Q: A glutamate on one of the target's helices meets both chains of this antibody Fv. The target is a septal ring lytic transglycosylase, an RlpA family lipoprotein from Nitriliruptoria.

Target sequence: MPRPGRQDNTGRGGSARVRGRRTACGTVFDPAELTLASRELKCGTRVRITGPTAASVDATVTDWAPAEWTGRRFDLSQATFESIHHLGAGVIDVTVTVRD

Starting antibody: VH: EVQLQESGPSLVKPSQTLSLTCSVTGDSITNGKWSWIRKFPGNKLEYMGYINSGGTTVYHPSLKSRISITRDTSKNQYYLQLNSVTTEDTATYYCASLIRGVWGAGTTVTVSS VL: DIVLTQSPATLSVTPGDSVSLSCRASQSISDVLHWYQQKSHESPRLLIKYASYSASGIPSRFSGSGSGTDFTLSINSVETEDFGMYFCQQRYSGIYTFGGGTKLEIK

Folding the sequences together gives this model.
């Protein structure tokens, strides 16, 4: 098995629909900011998110979620999701790579 | 902060190619999508197309046969070419990052004999 | 193409009036509807994103509502600086599209 590290985190990503709420990182959620939620990555972590067609965007971890029962590893803001895939897909496979 | 600025000729003759440059500062054009939009006389806006992080383009279907959007990542610039222009292509042309809500100042192009 | 129909085409008001501008989509676009203001000789200015979120620096008198096919931009107590064109835009699916615009003018 490949050794885990700072390379890639692959999983399903959904479009976040939390509106106007404080995030776990103490920010106010804005669907138009380039952000994501992760159970694993700490607040303020900068990442590159690559979608199913290899389109990519940089974003910042600002929240803790989604819960494991959802089957998703990440929740992306609408702007983050839209940068790499059409919003109508709802849930897509993504690779999240930590950036410095 | 991200800034965009259009440049190119203000007058183009019918049947020629319209070529514009968008210069981007404050972020890399390899990050997200980068758009061209135009506004016609009469205040109608038309989305022309974009180039994404990987260099893939998407175009308005009515323009697909004559539009090209390209980039030079070393200059952090992306470009619009519109072939075979007619007077109906007279418009103000904008480059924009719609995700970021940032538009260039616009450049007015007149197509006239 | 998703068609966005804005009404009215022109709205004549006196400063201090409160107004609503309509944008109707030809199919559901969820909440992926943005509003722009454009004054003469300026680039479009983003007002409202994703139907109801104010863009940075936008006065609180501007608000947006709606989802699905029917969307509204509200301006509470119009100021003289608000006159100009207003456009809606969808980025939900297909090629992105704009509405035909509403001109807000002084009565």
């Amino acid at each position: 098995m490949p050794r885990p590290g700072r390379q890639d985190n692959t999983g399903r990503g959904g479009s976040a629909r939390v509106r106007g709420r404080r995030t776990a990182c103490g920010t106010v959620f804005d669907p138009a900011e380039l952000t994501l939620a992760s159970r694993e990555l700490k607040c303020g972590t900068r990442v590159r998110i690559t979608g199913p067609t290899a389109a990519s965007v940089d974003a910042t971890v600002t929240d803790w979620a989604p819960a494991e029962w959802t089957g998703r590893r990440f929740d992306l803001s609408q702007a983050t999701f839209e940068s790499i895939h059409h919003l109508g897909a709802g849930v897509i496979d993504v690779t999240v790579t930590v950036r410095d | 902060e991200v800034q965009l600025q259009e440049s190119g000729p203000s007058l183009v003759k019918p049947s020629q190619t319209l070529s514009l440059t968008c210069s981007v500062t404050g972020d890399s054009i390899t990050n997200g999508k980068w758009s061209w939009i135009r506004k016609f006389p009469g205040n109608k806006l038309e989305y022309m197309g974009y180039i994404n992080s990987g260099g893939t383009t998407v175009y308005h279907p009515s323009l697909k046969s004559r539009i090209s959007i390209t980039r030079d990542t070393s200059k952090n610039q992306y470009y619009l070419q519109l072939n075979s222009v007619t007077t109906e292509d007279t418009a103000t042309y904008y480059c924009a990052s719609l995700i970021r809500g940032v538009w260039g100042a616009g450049t007015t192009v007149t197509v006239s004999s | 193409d998703i068609v966005l129909t804005q009404s009215p085409a022109t709205l004549s008001v006196t400063p201090g009036d409160s107004v609503s501008l309509s944008c109707r989509a030809s199919q559901s676009i969820s909440d992926v509807l943005h509003w722009y203001q454009q004054k003469s000789h300026e680039s479009p200015r983003l007002l409202i994103k994703y139907a109801s979120y104010s863009a940075s620096g936008i006065p609180s008198r501007f608000s947006g509502s709606g989802s699905g096919t029917d969307f509204t931009l509200s301006i509470n107590s119009v100021e003289t600086e608000d006159f100009g064109m207003y456009f809606c835009q969808q980025r939900y699916s297909g090629i992105y599209t704009f509405g035909g615009g509403t001109k807000l003018e002084i009565k």

What surrounds that glutamate?

A: Numbering sequentially along each chain, it is target Glu82. Light-chain Arg91 forms a salt bridge with it, light-chain Tyr50 hydrogen-bonds to it, and heavy-chain Lys33 bonds to its backbone. All structures and binding effects here are computed estimates, untested by experiment.

Q: Which way does affinity shift with histidine in place of heavy-chain Asn52, alanine in place of both heavy-chain Gly54 and light-chain Val32, and aspartate in place of light-chain Gly94?

A: Upward, by prediction, making this the best design so far. Heavy-chain His52 and Ala54 rest against target Ala55 and Ala54, respectively. Light-chain Ala32 eases off target Leu87, while Asp94 grazes target His86. Covering the small strand residues may help, though no mutation is isolated.

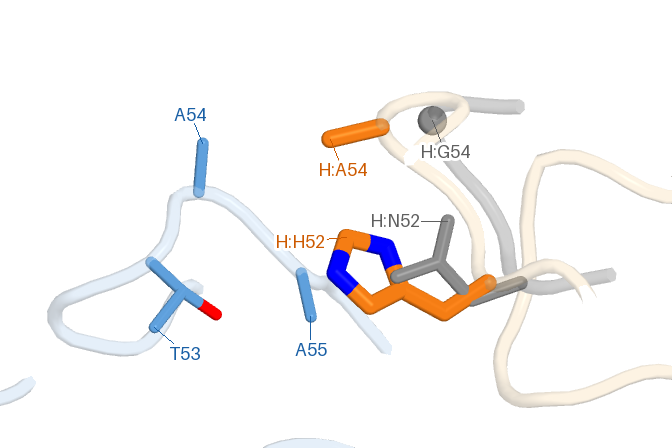
Histidine and alanine in place of heavy-chain Asn52 and Gly54, near target Ala54 and Ala55, with old side chains gray, new ones orange and the target blue. In every panel, a dashed line is a polar contact in that particular model; the text follows the consensus of the predictions, so the two can differ.

Q: Is asparagine in place of both heavy-chain Ile99 and light-chain Asp31 worth keeping?

A: No, predicted binding declines. Asn31 preserves the hydrogen bond to target Gln78, but polar Asn99 loses isoleucine's packing against target Ala79 and Glu82, the likelier cost.

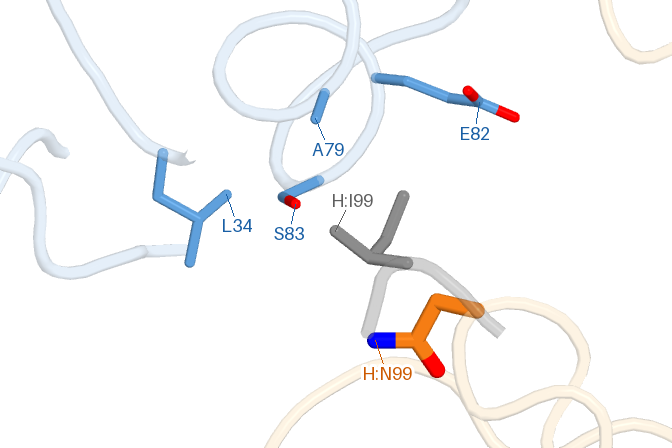
Asparagine in place of heavy-chain Ile99, near target Ala79 and Glu82.

Q: What would you expect from light-chain arginine in place of Lys49 and glycine in place of Ser93?

A: Expect stronger binding, so both carry forward. Like lysine, Arg49 pairs with target Asp30 and lies against Ala32. Gly93 newly brushes target His86. Such similar contacts leave the gain largely unexplained.

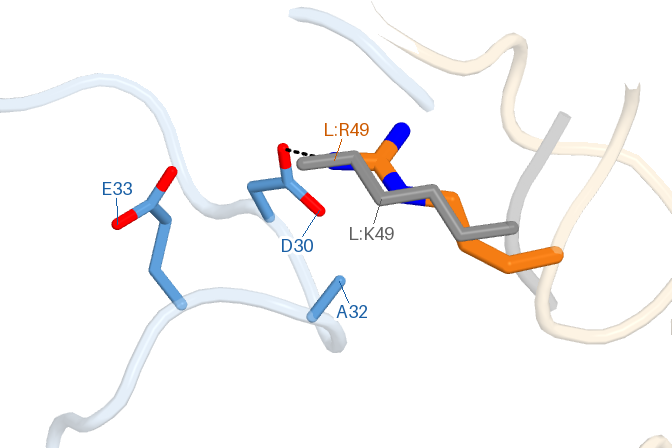
Arginine in place of light-chain Lys49, near target Asp30 and Ala32.

Q: Where does affinity go with valine in place of heavy-chain Asn31 and serine in place of light-chain Arg91?

A: Downward, as modeled. Val31 trades a hydrogen bond to target Asp58's backbone for packing against Val57. Ser91 offers target Glu82 a hydrogen bond, probably a poor substitute for arginine's charge and long side chain.

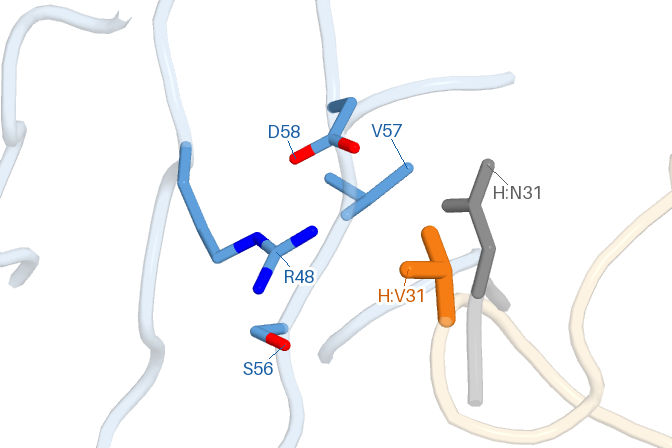
Valine in place of heavy-chain Asn31, near target Val57 and Asp58.

Q: Are aspartate in place of heavy-chain His52 and phenylalanine in place of light-chain Tyr92 worth adopting?

A: Yes, predicted binding improves, and this mutant becomes the best design so far. Phe92 retains tyrosine's packing and backbone hydrogen bonds with target Leu87 and Gly88. Asp52 only skims target Thr53 and Ala55, and some contacts elsewhere disappear, so the contacts don't explain the gain.

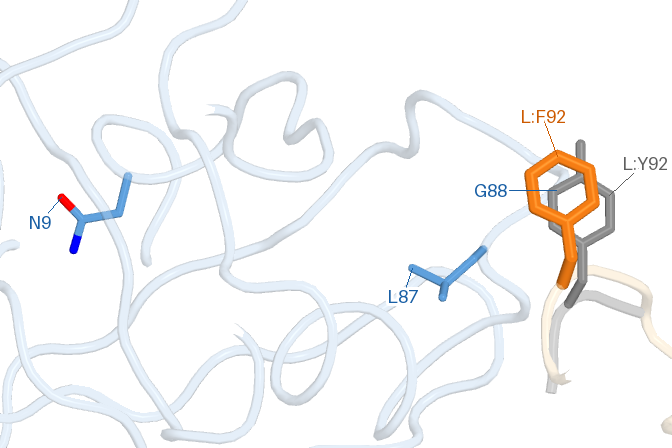
Phenylalanine in place of light-chain Tyr92, near target Leu87 and Gly88.

Q: What should follow from leucine in place of heavy-chain Ala54 and aspartate in place of light-chain Ser30?

A: Expect weaker binding. Leucine extends its position's reach to target Ala55, and the aspartate gains a salt bridge with target Arg17. These added contacts give no clear reason for the decline.

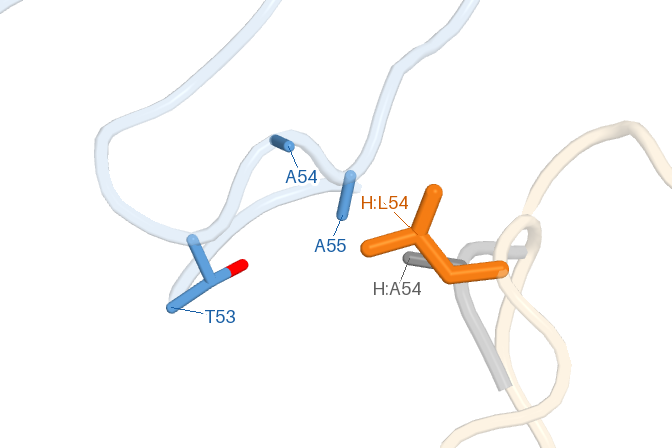
Leucine in place of heavy-chain Ala54, near target Ala54 and Ala55.

Q: How does affinity move with light-chain glutamate in place of Arg91, leucine in place of both Phe92 and Gly93, and valine in place of Tyr96?

A: Sharply downward, by prediction. No reliable bound arrangement emerges, so the new contacts are unknown. An acid replacing the salt-bridge partner of target Glu82 could repel it, but the other mutations may contribute.

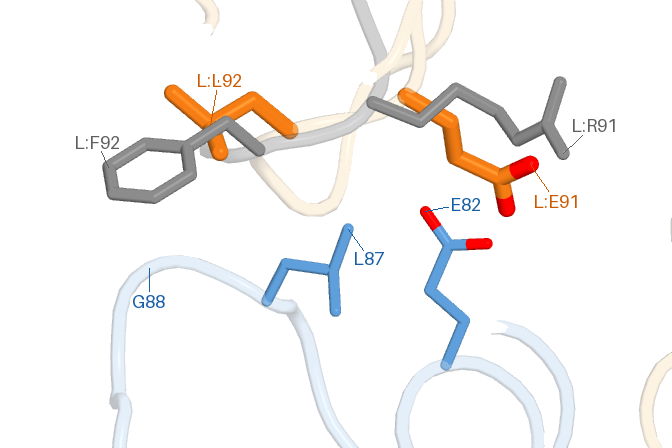
Glutamate and leucine in place of light-chain Arg91 and Phe92, with target Glu82, Leu87 and Gly88.

Q: Would you keep light-chain lysine in place of Arg91 and tryptophan in place of Tyr96?

A: No, computed binding declines greatly. Lys91 keeps the salt bridge to target Glu82 without arginine's packing, and Trp96 loses a faint contact there. Light-chain Asp31 also releases target Gln78. Preserving the charge pair seems insufficient.

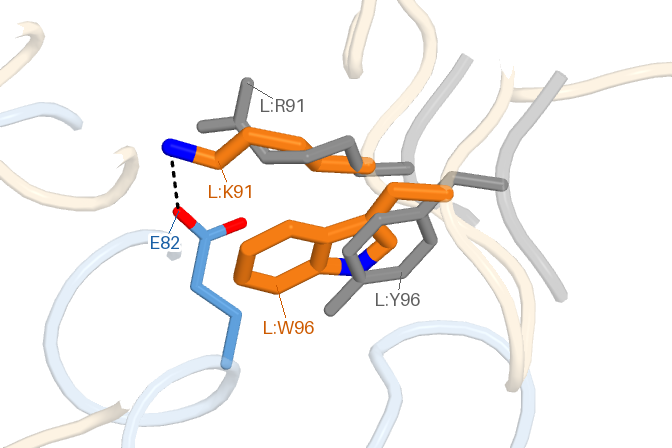
Lysine and tryptophan in place of light-chain Arg91 and Tyr96, near target Glu82.

Q: What would you expect from light-chain isoleucine in place of Arg49 and alanine in place of Phe92?

A: Expect much weaker binding. Ile49 still meets target Ala32 but cannot pair with Asp30. Little Ala92 loses the ring's packing against target Leu87 and Gly88, retaining only the backbone bond to Gly88. Either loss could matter.

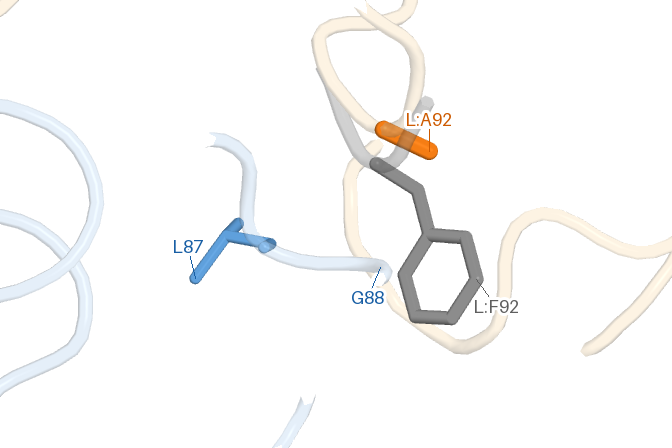
Alanine in place of light-chain Phe92, near target Leu87 and Gly88.

Q: Which way does affinity go with asparagine in place of both heavy-chain Ile99 and light-chain Asp31, plus light-chain lysine in place of Arg49 and glutamate in place of Asp94?

A: Predicted affinity drops. Asn99 gives up packing against the target helix, Lys49 here misses the salt bridge to target Asp30, and Glu94 only grazes target His86, where aspartate sits snugly. Asn31 still bonds to target Gln78, so the other mutations look more suspect.

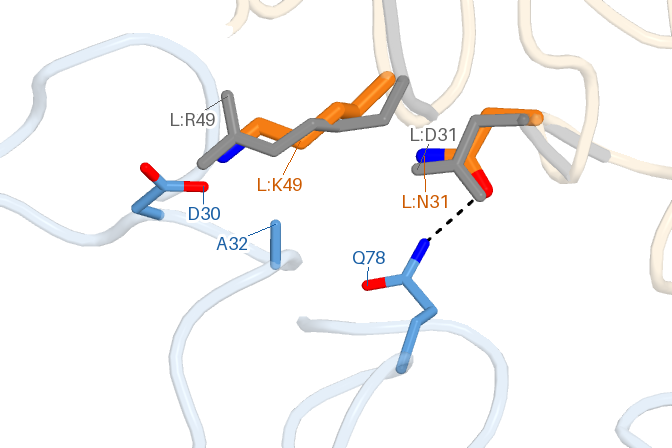
Lysine and asparagine in place of light-chain Arg49 and Asp31, near target Asp30, Ala32 and Gln78.

Q: Are light-chain asparagine in place of Asp31 and leucine in place of Phe92 worth keeping?

A: No, modeled binding declines. Both positions retain their hydrogen bonds, though Leu92 here loses packing against target Gly88. A flat ring may fit that loop better, or Asp31's charge may matter.

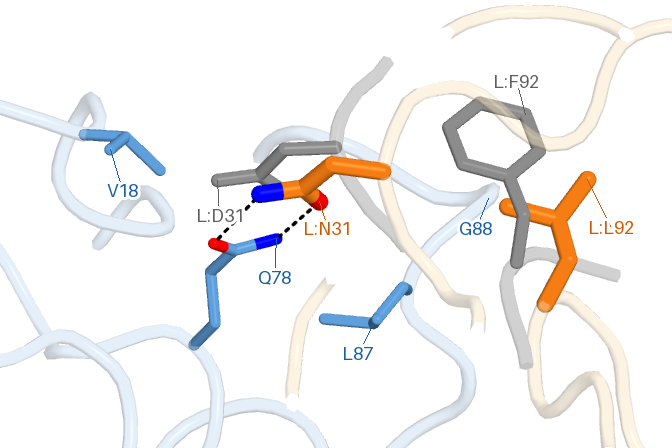
Asparagine and leucine in place of light-chain Asp31 and Phe92, near target Gln78, Leu87 and Gly88.

Q: What if leucine in place of light-chain Phe92 comes with serine in place of heavy-chain Lys33?

A: Expect far weaker binding. This time leucine keeps phenylalanine's contacts, while Ser33 loses the bond to target Glu82's backbone, presumably for lack of reach. Light-chain Asp31 also lets go of target Gln78. Comparison with the previous mutant suggests that Lys33 matters, without isolating it.

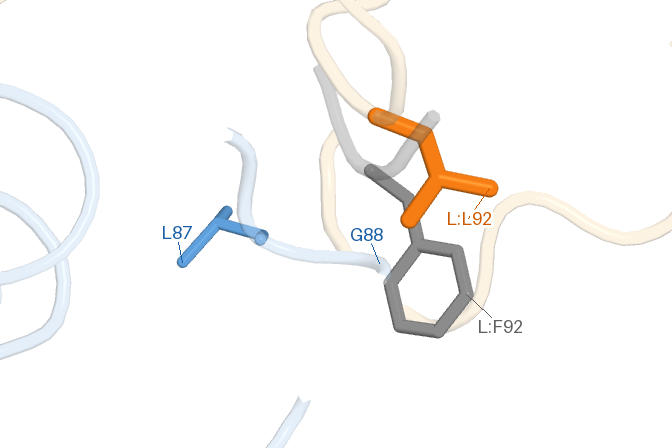
Leucine in place of light-chain Phe92, near target Leu87 and Gly88.

Q: How does affinity shift with light-chain valine in place of Tyr50 and glutamine in place of Tyr96?

A: Steeply downward, as computed. Val50 still touches target Pro31 and Gln78, but loses Ala32 and has no hydroxyl to offer Glu82. Gln96 loses a faint contact with that glutamate too.

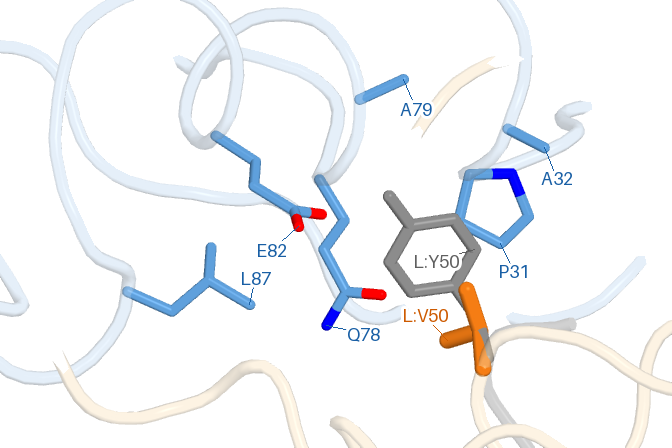
Valine in place of light-chain Tyr50, near target Pro31, Ala32, Gln78 and Glu82.

Q: Would you adopt light-chain threonine in place of Tyr50 and phenylalanine in place of Arg91?

A: No, predicted binding falls greatly, and the complex is too uncertain to read contacts from. Removing both the tyrosine and the arginine that hold target Glu82 plausibly leaves its charge poorly satisfied.

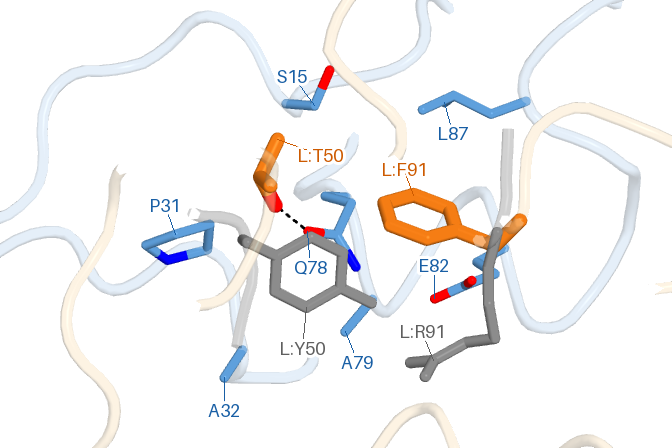
Threonine and phenylalanine in place of light-chain Tyr50 and Arg91, with target Pro31, Gln78 and Glu82.

Q: What should come of glutamine in place of heavy-chain Asp52 and arginine in place of light-chain Tyr96?

A: Expect much weaker binding. Glancing contacts become firmer, with Gln52 against target Ala55 and Arg96 salt-bridged to target Glu82, so the drop is unexplained. Crowding another positive charge near light-chain Arg91 is one possibility.

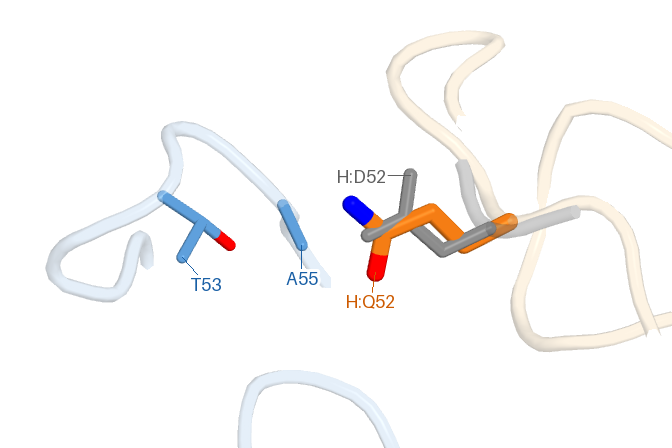
Glutamine in place of heavy-chain Asp52, near target Thr53 and Ala55.

Q: Where does affinity move with heavy-chain phenylalanine in place of Ser53 and valine in place of Ile99?

A: Far downward, by prediction. Phe53 forfeits serine's hydrogen bond to target Ser56's backbone and finds no lasting contact. Val99 stays against target Glu82 but swaps Ser83 for Ala79. The missing hydroxyl may be the larger cost.

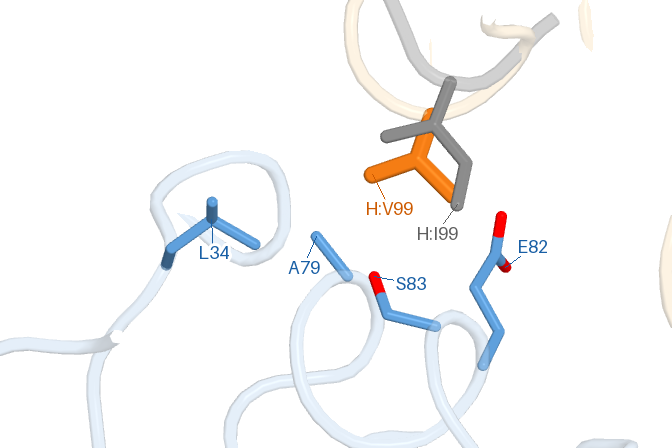
Valine in place of heavy-chain Ile99, near target Ala79, Glu82 and Ser83.

Q: Are heavy-chain histidine in place of Asp52, asparagine in place of Ile99 and serine in place of Gly101 worth keeping, alongside lysine in place of light-chain Arg49?

A: No, modeled binding declines sharply. His52 regains packing against target Ala55, and position 101 stays clear of the target. The likelier costs are Asn99 merely brushing the helix and Lys49 missing target Asp30.

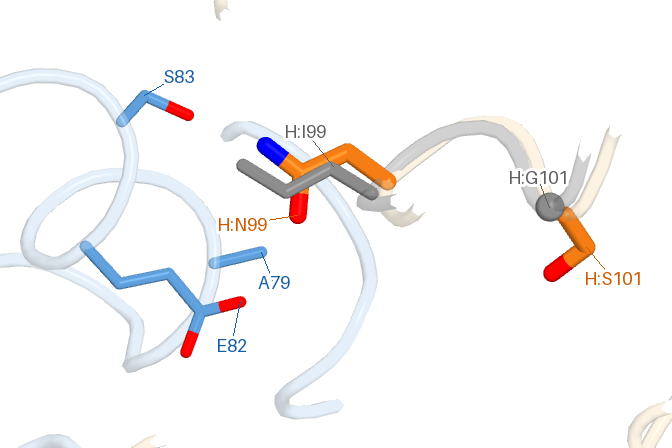
Asparagine and serine in place of heavy-chain Ile99 and Gly101, with target Ala79, Glu82 and Ser83.

Q: What would you expect from light-chain histidine in place of Tyr50 and isoleucine in place of Tyr53?

A: Expect far weaker binding. His50 loses contact with target Ala32 and the hydrogen bond to Glu82, and light-chain Asp31 releases target Gln78. Ile53 adds contact with target Arg19 and light-chain Tyr96 bonds to target Glu82, apparently without compensating.

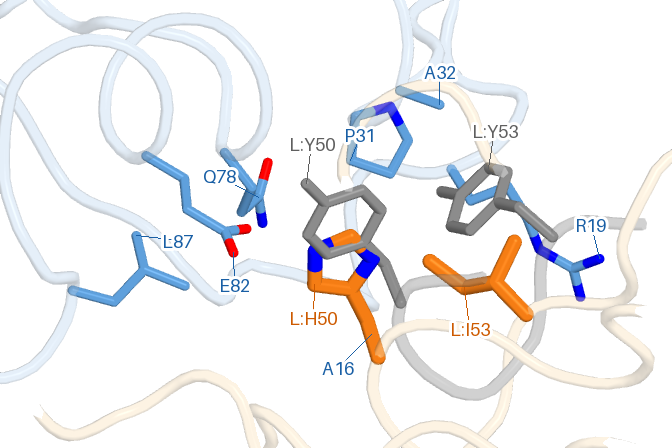
Histidine and isoleucine in place of light-chain Tyr50 and Tyr53, near target Arg19, Pro31 and Glu82.

Q: Which design is best overall?

A: The one carrying heavy-chain Asp52 and Ala54 with light-chain Ala32, Arg49, Phe92, Gly93 and Asp94. It is predicted to bind far better than the start, with a confidently modeled interface.

Its sequence: VH: EVQLQESGPSLVKPSQTLSLTCSVTGDSITNGKWSWIRKFPGNKLEYMGYIDSAGTTVYHPSLKSRISITRDTSKNQYYLQLNSVTTEDTATYYCASLIRGVWGAGTTVTVSS VL: DIVLTQSPATLSVTPGDSVSLSCRASQSISDALHWYQQKSHESPRLLIRYASYSASGIPSRFSGSGSGTDFTLSINSVETEDFGMYFCQQRFGDIYTFGGGTKLEIK

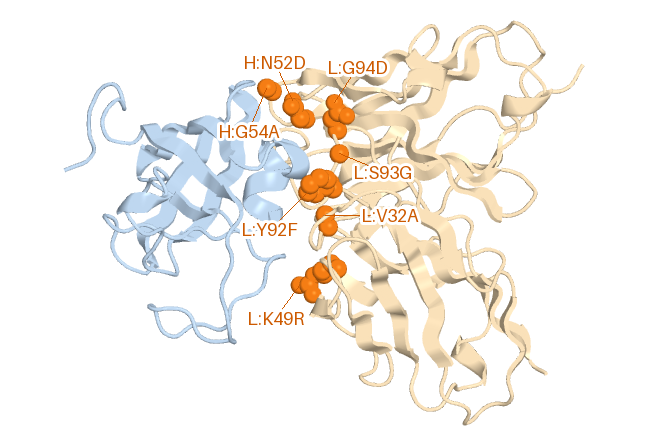
The whole final complex, with the target pale blue, the antibody pale orange and side chains that differ from the start as orange spheres.

Q: What does this target want from a binder?

A: Because the mutations come in groups, each preference is an inference. The predictions favor surrounding target Glu82 with the charge and packing of light-chain Arg91, the hydroxyl-bearing ring of light-chain Tyr50, the reach of heavy-chain Lys33 and the nonpolar bulk of heavy-chain Ile99.

Around that center, they favor light-chain Arg49 paired with target Asp30, light-chain Asp31 bonded to target Gln78, and an aromatic ring at light-chain position 92 against target Leu87 and Gly88. The target strand seems to suit the small heavy-chain Ser53 and Ala54.

They disfavor shortening the central side chains, making heavy-chain position 99 polar, or adding bulk along the strand. An extra salt bridge is no assurance of better predicted binding.